# Replacements in a nanobody against a Lactobacillus helicase C-terminal domain protein

The target is a helicase C-terminal domain protein from Lactobacillus, possibly one domain of it: MIKQIKQILDMKKPLLIFVPRIKELPAYEEYISSIFKASKIVSVYAGDKDRQAKVASFRKREIDILLTTTILERGVTFKHVQVIVIAADDPIYNTPSLVQIAGRVGRSADDRDGLVLFCYHKYTKSIREAMRQIRMMNR

The starting binder is a nanobody (VHH) of 116 residues: EVQLVESGGGQVETGGSLRLSCQASGSTFSSYNMAWFRQRPGKEREFVATIGLSGDRTTYGSSVKGRFTISRDNAKSTVYLQMNSLKPEDTAVYYCYALRFPDTSWGQGTQVTVSS

The two are predicted to dock like this:
Amino acid sequence: MIKQIKQILDMKKPLLIFVPRIKELPAYEEYISSIFKASKIVSVYAGDKDRQAKVASFRKREIDILLTTTILERGVTFKHVQVIVIAADDPIYNTPSLVQIAGRVGRSADDRDGLVLFCYHKYTKSIREAMRQIRMMNR
Amino acid sequence: EVQLVESGGGQVETGGSLRLSCQASGSTFSSYNMAWFRQRPGKEREFVATIGLSGDRTTYGSSVKGRFTISRDNAKSTVYLQMNSLKPEDTAVYYCYALRFPDTSWGQGTQVTVSS
Repeated sequence: MIKQIKQILDMKKPLLIFVPRIKELPAYEEYISSIFKASKIVSVYAGDKDRQAKVASFRKREIDILLTTTILERGVTFKHVQVIVIAADDPIYNTPSLVQIAGRVGRSADDRDGLVLFCYHKYTKSIREAMRQIRMMNR
Repeated sequence: EVQLVESGGGQVETGGSLRLSCQASGSTFSSYNMAWFRQRPGKEREFVATIGLSGDRTTYGSSVKGRFTISRDNAKSTVYLQMNSLKPEDTAVYYCYALRFPDTSWGQGTQVTVSS
């Protein structure tokens, strides 16, 4: 997993990491920051007053890794973004939310190399159905 | 997988101090980010403090900043929470938390009771 993050950063591509619970964000932010000390890492959550500014900075490539607990604005994609979902089997996620998260990756001819990585302990029905729908969308 | 055991909980008067310890075993402690969470009566588990791998980076929840200090001793595989100026609202079960992306582990908790 850390190897995947390093590869993304070496390619100079923005990384969006979904964390299921707000309370764990400070711990994840500190952990990743301690390993990738040269990278700009910021967390955002649904009730965050600085949410719009943080998302704008990520869009401008001023932030290398954005940690988020929430699905950002509907219909918004991020050019060349790579996506990791930390606990895709967490009950907070369902098929529509996993598909919407995966939809943050662009599908244009110059943006086909986007990664969507679901991390899980249990291969749930929600994950299986989301992956089926994502594959259909990529046809 | 890392195993976590908290200790040092107990009863203390308002304004008093208490030091919690969390002993880690079964994996390389220095590769984990460590944190403390607490669950106050009738409330959801909430973030208290976190400390980075080398101990040079810390973050605190707003309700405890200035009163609580997180520290770690990698040689002893132990993380500490020094709690000063304790208030009745600090009464909670305190949980140790270990993170090595993407793996997490929780301790079983230790009770802290602050009497008025």

Numbering is sequential along each chain, without an antibody scheme. The site centres on a helical stretch of the target. The binder's framework residues Phe37 and Phe47 rest against its Lys23, Glu24 and Pro26, while the three CDR loops meet its Glu24, Ala27, Tyr28, Glu30 and Tyr31. CDR3 also reaches the target's Met1 and Ile86.

All structures and outcomes here come from computational prediction, and real binding may differ. Each variant is built on and compared with the running best, initially the starting design.

## p.Arg57His/p.Tyr97Asn

This variant scores far below the running best. Arg57 in CDR2 forms a salt bridge with the target's Glu30, and Tyr97 in CDR3 hydrogen-bonds to its Glu24. Both replacements are shorter, and histidine is mostly uncharged, so either link could fail. No reliable pose emerges to tell which.

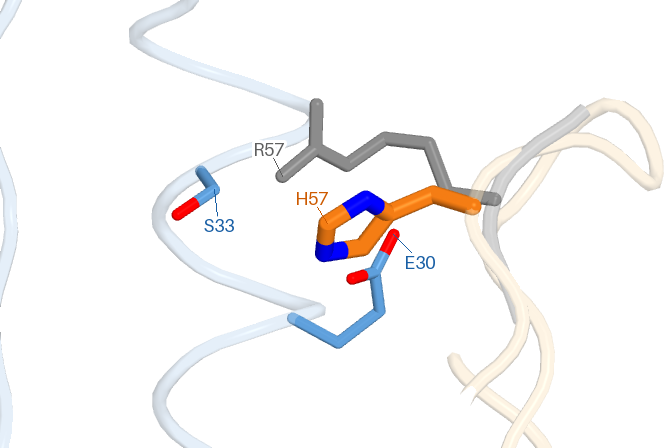
The p.Arg57His side chain (old gray, new orange), laid onto the earlier pose beside the target's Glu30 and Ser33 (blue). These views use one predicted model apiece and draw its polar contacts as dashes; the text follows the consensus of the predictions, so the two can differ.

## p.Tyr97Lys/p.Phe101Leu

The pair is predicted to bind much worse. Lysine could in principle pair with the target's Glu24, but it lacks tyrosine's rigid ring. Leucine reshapes a CDR3 side chain that lies against the target's Met1, Tyr28, Tyr31 and Ile86. With the complex uncertain, neither replacement can be singled out.

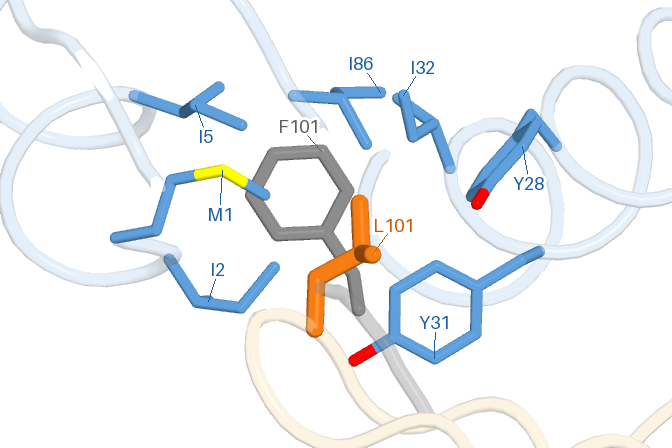
Close-up of p.Phe101Leu with the target's Met1, Tyr28, Tyr31, Ile32 and Ile86.

## p.Leu53Met

Methionine at this CDR2 position scores below the running best. Leu53 packs against the target's Tyr31, whereas the unbranched methionine only grazes its Ser34 and Ile35. The binder also loses Thr50's contact with the target's Ala27 and Tyr97's hydrogen bond to its Glu24, suggesting that the disturbance spreads across the interface.

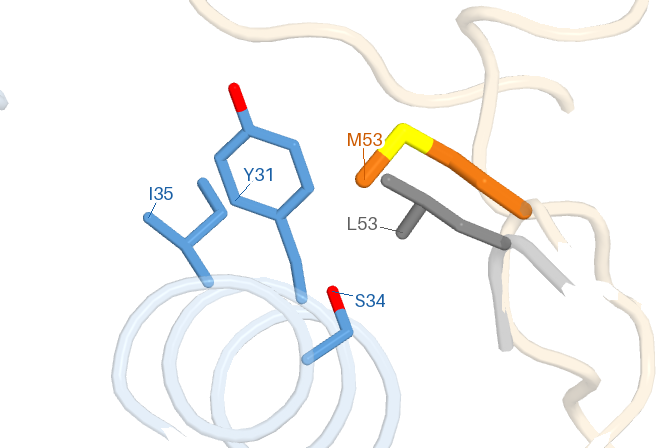
Close-up of p.Leu53Met with the target's Tyr31, Ser34 and Ile35.

## p.Arg100Gly

Predicted binding is far worse with this replacement, and the binder has no dependable placement. Arg100 only brushes the target's Tyr31, so lost contact hardly explains the drop. Glycine may give CDR3 too much freedom at this point.

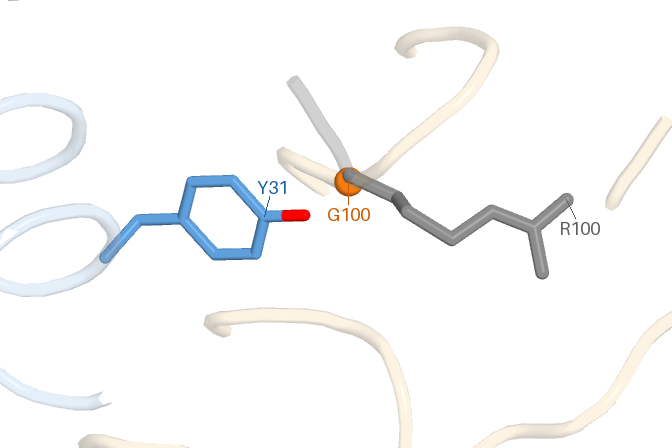
The p.Arg100Gly variant laid onto the earlier pose, with the target's Tyr31.

## p.Asn33Gly/p.Gly52Trp

This combination falls far below the running best and yields no convincing complex. Asn33 in CDR1 lies against the target's Tyr31, and Gly52 in CDR2 just touches its Glu30. Tryptophan may crowd the helix, or glycine may loosen CDR1; the effects cannot be separated.

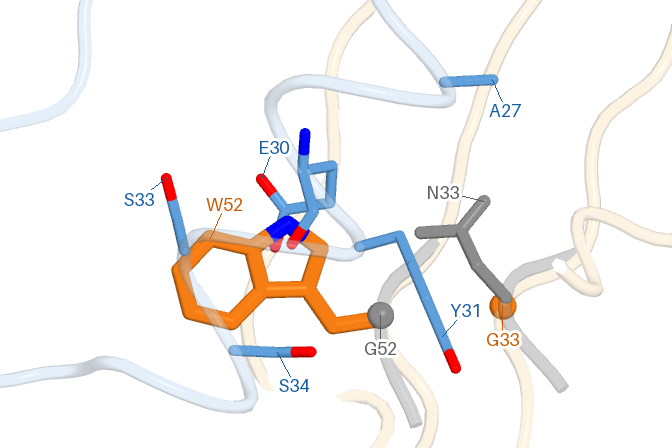
The p.Asn33Gly/p.Gly52Trp variant laid onto the earlier pose, with the target's Ala27, Glu30, Tyr31 and Ser34.

## p.Leu99Phe/p.Phe101Leu

Exchanging these CDR3 residues is predicted to make binding much worse. Leu99 fits against the target's Ala27, Tyr28 and Tyr31, with Phe101 sharing both tyrosines. The swap preserves overall hydrophobicity yet leaves the pose unresolved, suggesting that the placement of bulk matters.

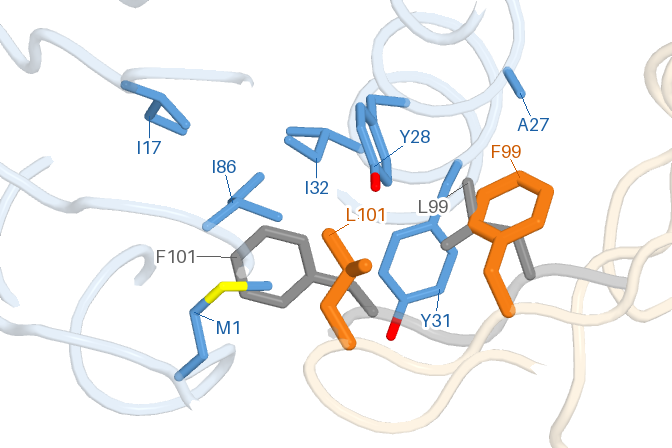
Close-up of p.Leu99Phe/p.Phe101Leu with the target's Met1, Ala27, Tyr28, Tyr31 and Ile86.

## p.Leu53Pro

The proline variant scores far below the running best, with no trustworthy pose. Proline is unlikely to reproduce leucine's reach to the target's Tyr31. It also removes a backbone NH and restricts the chain, which may distort CDR2.

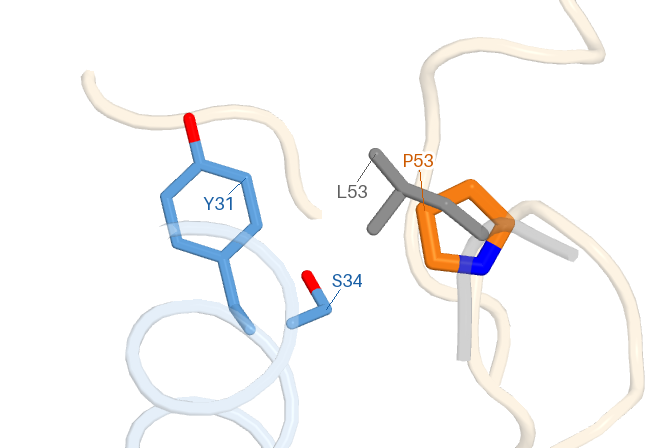
Close-up of p.Leu53Pro with the target's Tyr31 and Ser34.

## p.Leu53Thr/p.Leu99Phe

Together these replacements are predicted to bind much worse. Both original leucines contact the target's Tyr31. One becomes shorter and more polar, the other larger and flat, so either could spoil the fit around that ring. The modelled complex is too uncertain to divide the effect.

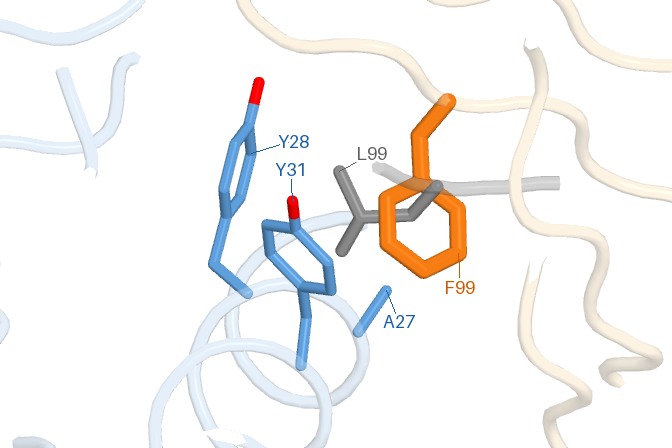
Close-up of p.Leu99Phe with the target's Ala27, Tyr28 and Tyr31.

## p.Leu99Trp

Tryptophan here scores far below the running best, and no firm placement results. The space that leucine occupies beside the target's Ala27, Tyr28 and Tyr31 probably cannot take a large aromatic ring. That reading also fits both variants containing Phe99.

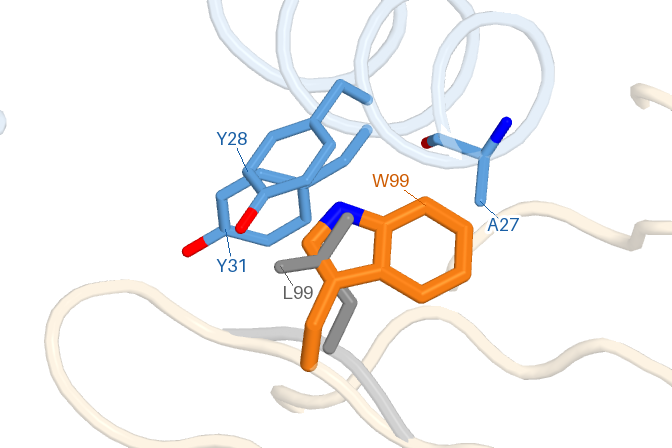
The p.Leu99Trp variant laid onto the earlier pose, with the target's Ala27, Tyr28 and Tyr31.

## p.Thr50Ser/p.Ile51Lys

Much worse binding is predicted for this CDR2 pair, whose pose remains in doubt. Serine removes a methyl group from Thr50, which lies against the target's Ala27 and Glu30. Ile51 scarcely meets that glutamate, but its position usually faces the nanobody core, where lysine could be disruptive. Either change may be responsible.

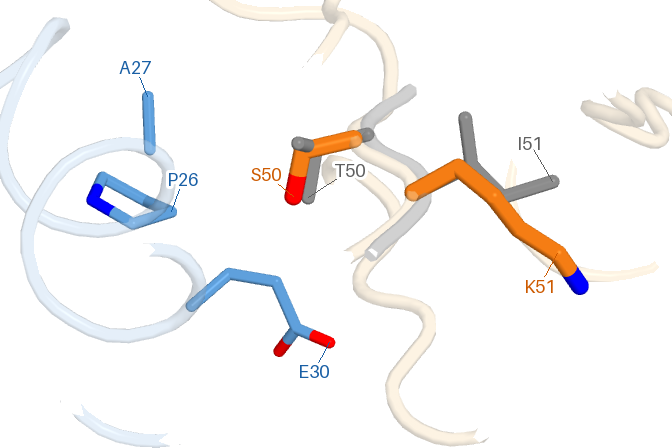
Close-up of p.Thr50Ser/p.Ile51Lys with the target's Pro26, Ala27 and Glu30.

## p.Tyr97Phe/p.Asp103Pro

The variant lands far below the running best, without a reliable complex. Phenylalanine lacks the hydroxyl that bonds to the target's Glu24, while proline constrains CDR3 where Asp103 lightly touches the target's His121. Every replacement of Tyr97 has accompanied a large drop, but none is tested alone.

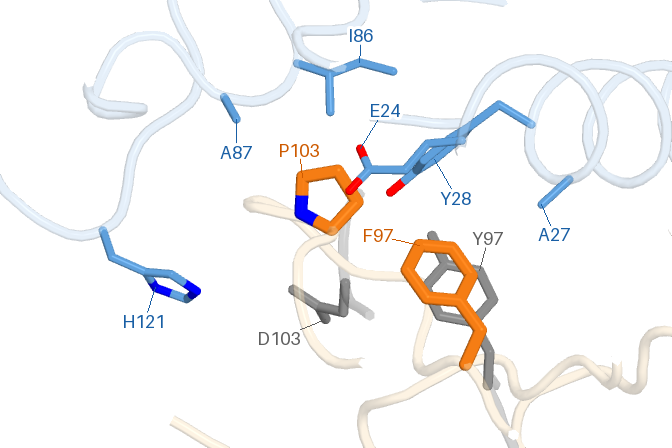
Close-up of p.Tyr97Phe/p.Asp103Pro with the target's Glu24, Ala27, Tyr28 and His121.

## p.Leu53Val

Valine is predicted to bind worse than leucine. One carbon shorter, it loses the packing against the target's Tyr31 and finds no lasting contact elsewhere. Taken with the other replacements here, this suggests that leucine's particular length and branching suit the site.

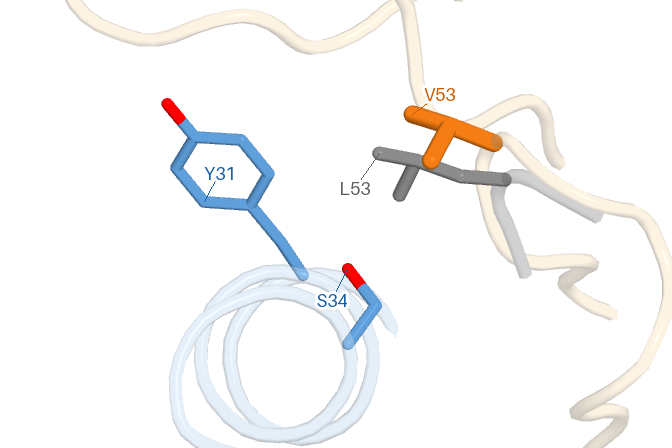
Close-up of p.Leu53Val with the target's Tyr31 and Ser34.

## p.Phe101Ile/p.Pro102Leu

This pair scores far below the running best and gives no credible pose. Isoleucine changes the shape presented to the target's Met1, Tyr28, Tyr31 and Ile86. Pro102 has no stable target contact, but its ring may hold CDR3 in shape. This variant alone cannot distinguish the two effects.

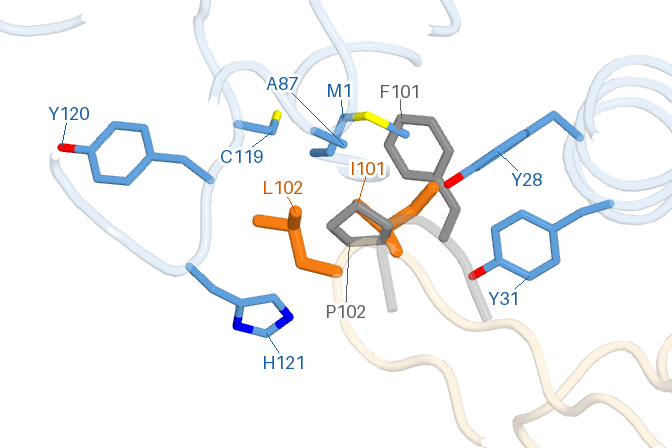
Close-up of p.Phe101Ile/p.Pro102Leu with the target's Met1, Tyr28, Tyr31, Cys119, Tyr120 and His121.

## p.Arg57Tyr

With this replacement, the binder is predicted to bind far worse and its placement becomes uncertain. A neutral tyrosine cannot make arginine's salt bridge to the target's Glu30. The result points to a need for a long, positively charged side chain, consistent with the earlier His57 variant.

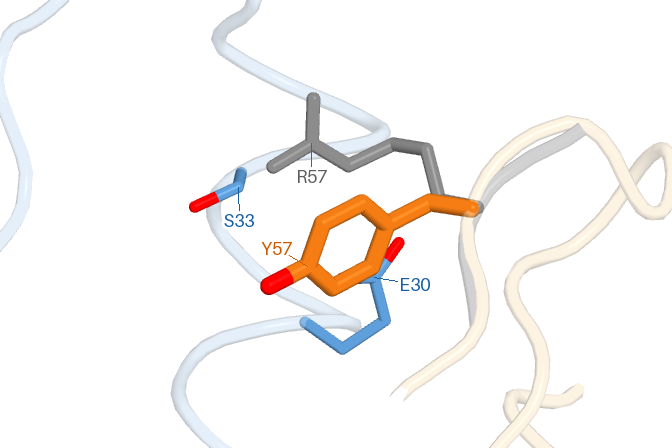
The p.Arg57Tyr variant laid onto the earlier pose, with the target's Glu30 and Ser33.

## p.Arg100Val/p.Asp103Tyr

This variant scores about level with the running best and is not carried forward. Val100 grazes the target's Tyr31 as arginine does. Tyr103 packs against the target's His121, and the binder's Pro102 gains contact with its Cys119, without net benefit. Position 100 therefore seems able to do without its charge in this pairing, supporting a backbone explanation for the glycine result.

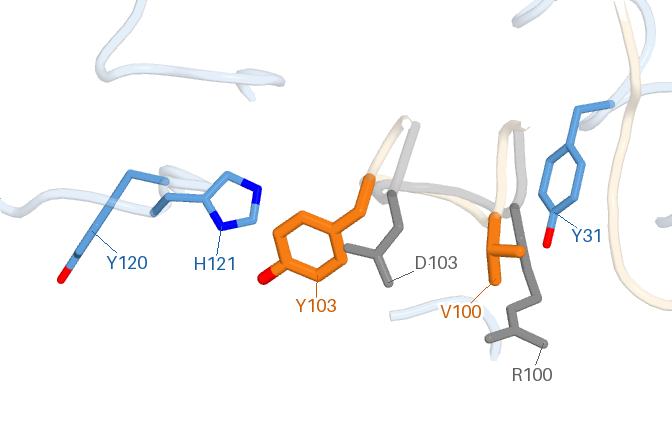
Close-up of p.Arg100Val/p.Asp103Tyr with the target's Tyr31, Tyr120 and His121.

## p.Phe101Ile

This single replacement is predicted to bind better and becomes the running best. Isoleucine keeps contact with the target's Met1, Tyr28, Tyr31 and Ile86 and adds its Ile32, although the backbone hydrogen bond to Tyr31 disappears. The binder's Asn33 gains a hydrogen bond to the backbone of the target's Ala27.

The smaller side chain may let the binder settle more comfortably. The result also implicates p.Pro102Leu in the earlier drop with Ile101. Leu101 appears only alongside other replacements, so its own effect remains unknown.

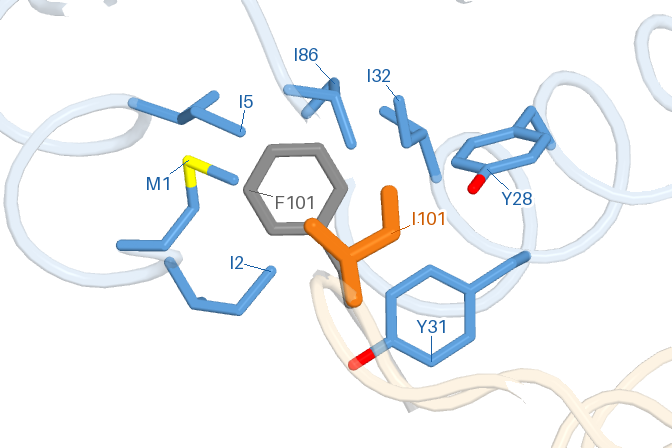
Close-up of p.Phe101Ile with the target's Met1, Tyr28, Tyr31, Ile32 and Ile86.

## p.Asn33Ala/p.Thr58Ser

The pair scores above the running best and is carried forward with Ile101. Asn33 hydrogen-bonds to the target's backbone at Ala27 and Tyr31 and packs against its Glu30 and Tyr31; alanine retains only the Tyr31 packing. Position 58 in CDR2 has no persistent target contact before or after, while the binder's Thr50 now reaches the target's Pro26.

A methyl group may fit the helix more easily than a polar amide, while restraining the backbone more than the earlier glycine. The contacts do not clearly explain the gain, however, and neither replacement is isolated.

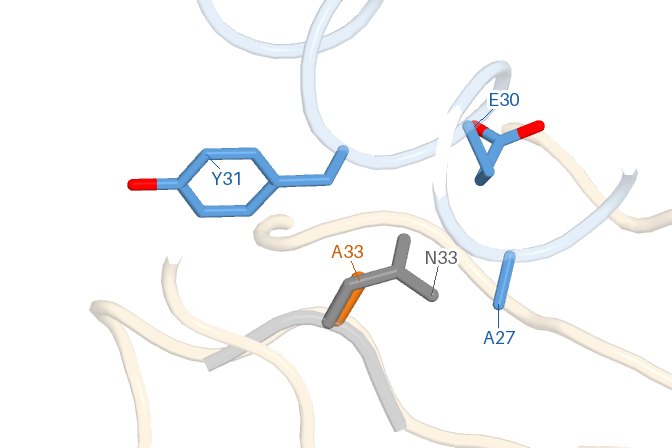
Close-up of p.Asn33Ala with the target's Ala27, Glu30 and Tyr31.

## p.Ile101Gly/p.Asp103Glu

Better binding is predicted for this variant, which becomes the running best. Gly101 gives up isoleucine's hydrophobic contacts but restores the backbone hydrogen bond to the target's Tyr31. Glu103, longer than aspartate, packs against the target's His121. Elsewhere, the binder's Pro102 settles against the target's Cys119 and Tyr120, and its Asp56 forms a salt bridge with the target's Lys37.

Removing the side chain may allow CDR3 to reposition, and glutamate may provide the reach to steady it. The credit belongs to the pair, since neither is tested alone.

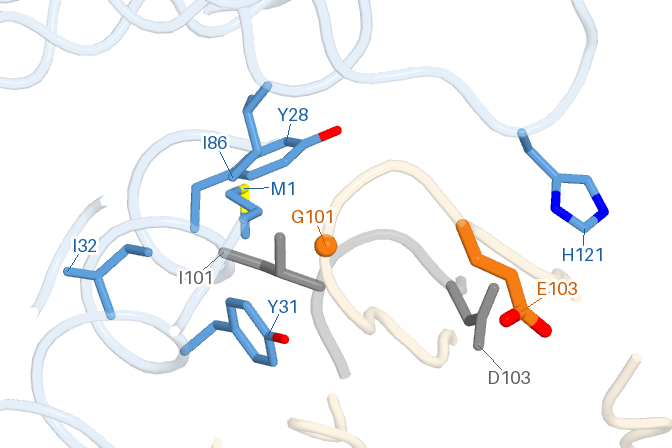
Close-up of p.Ile101Gly/p.Asp103Glu with the target's Met1, Tyr28, Tyr31, Ile32, Ile86 and His121.

## The resulting design

The best design overall is p.Asn33Ala/p.Thr58Ser/p.Phe101Gly/p.Asp103Glu relative to the start. It is predicted to bind far better than the starting nanobody, and its interface is modelled with confidence.

Its sequence is: EVQLVESGGGQVETGGSLRLSCQASGSTFSSYAMAWFRQRPGKEREFVATIGLSGDRSTYGSSVKGRFTISRDNAKSTVYLQMNSLKPEDTAVYYCYALRGPETSWGQGTQVTVSS

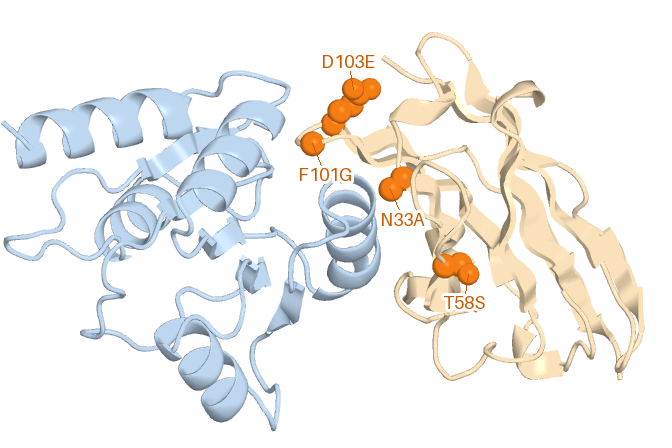
The whole complex, with the target pale blue, the binder pale orange and side chains that differ from the start as orange spheres.

## What this target wants from a binder

The predictions favor a close fit of modest side chains around the target's Tyr31. In the binder, Leu99 covers this ring along with the target's Ala27 and Tyr28, while Leu53 contacts it and reaches the target's Ser34 and Ile35. Ala33 and Arg100 add packing, and Gly101 supplies a backbone hydrogen bond. Hydrophobic bulk at 101 appears dispensable, at least alongside Glu103.

Around this centre, the predictions favor complementary polar partners: Arg57 for the target's Glu30, Tyr97 for its Glu24, and Asp56 for its Lys37. The binder's Phe37, Phe47 and Thr50 cover the start of the helical stretch, while Pro102 and Glu103 extend the interface to the target's Cys119, Tyr120 and His121. Phe37, Phe47 and Asp56 are never varied, so their roles rest on modelled contacts alone.

Single replacements argue against tryptophan at 99, glycine at 100, tyrosine at 57, and methionine, valine or proline at 53. Paired replacements counsel caution about losing Pro102, altering Tyr97, or putting charge at 51 or bulk at 52. Against this target, the predictions reward shape and well-placed polar groups more than added side-chain size.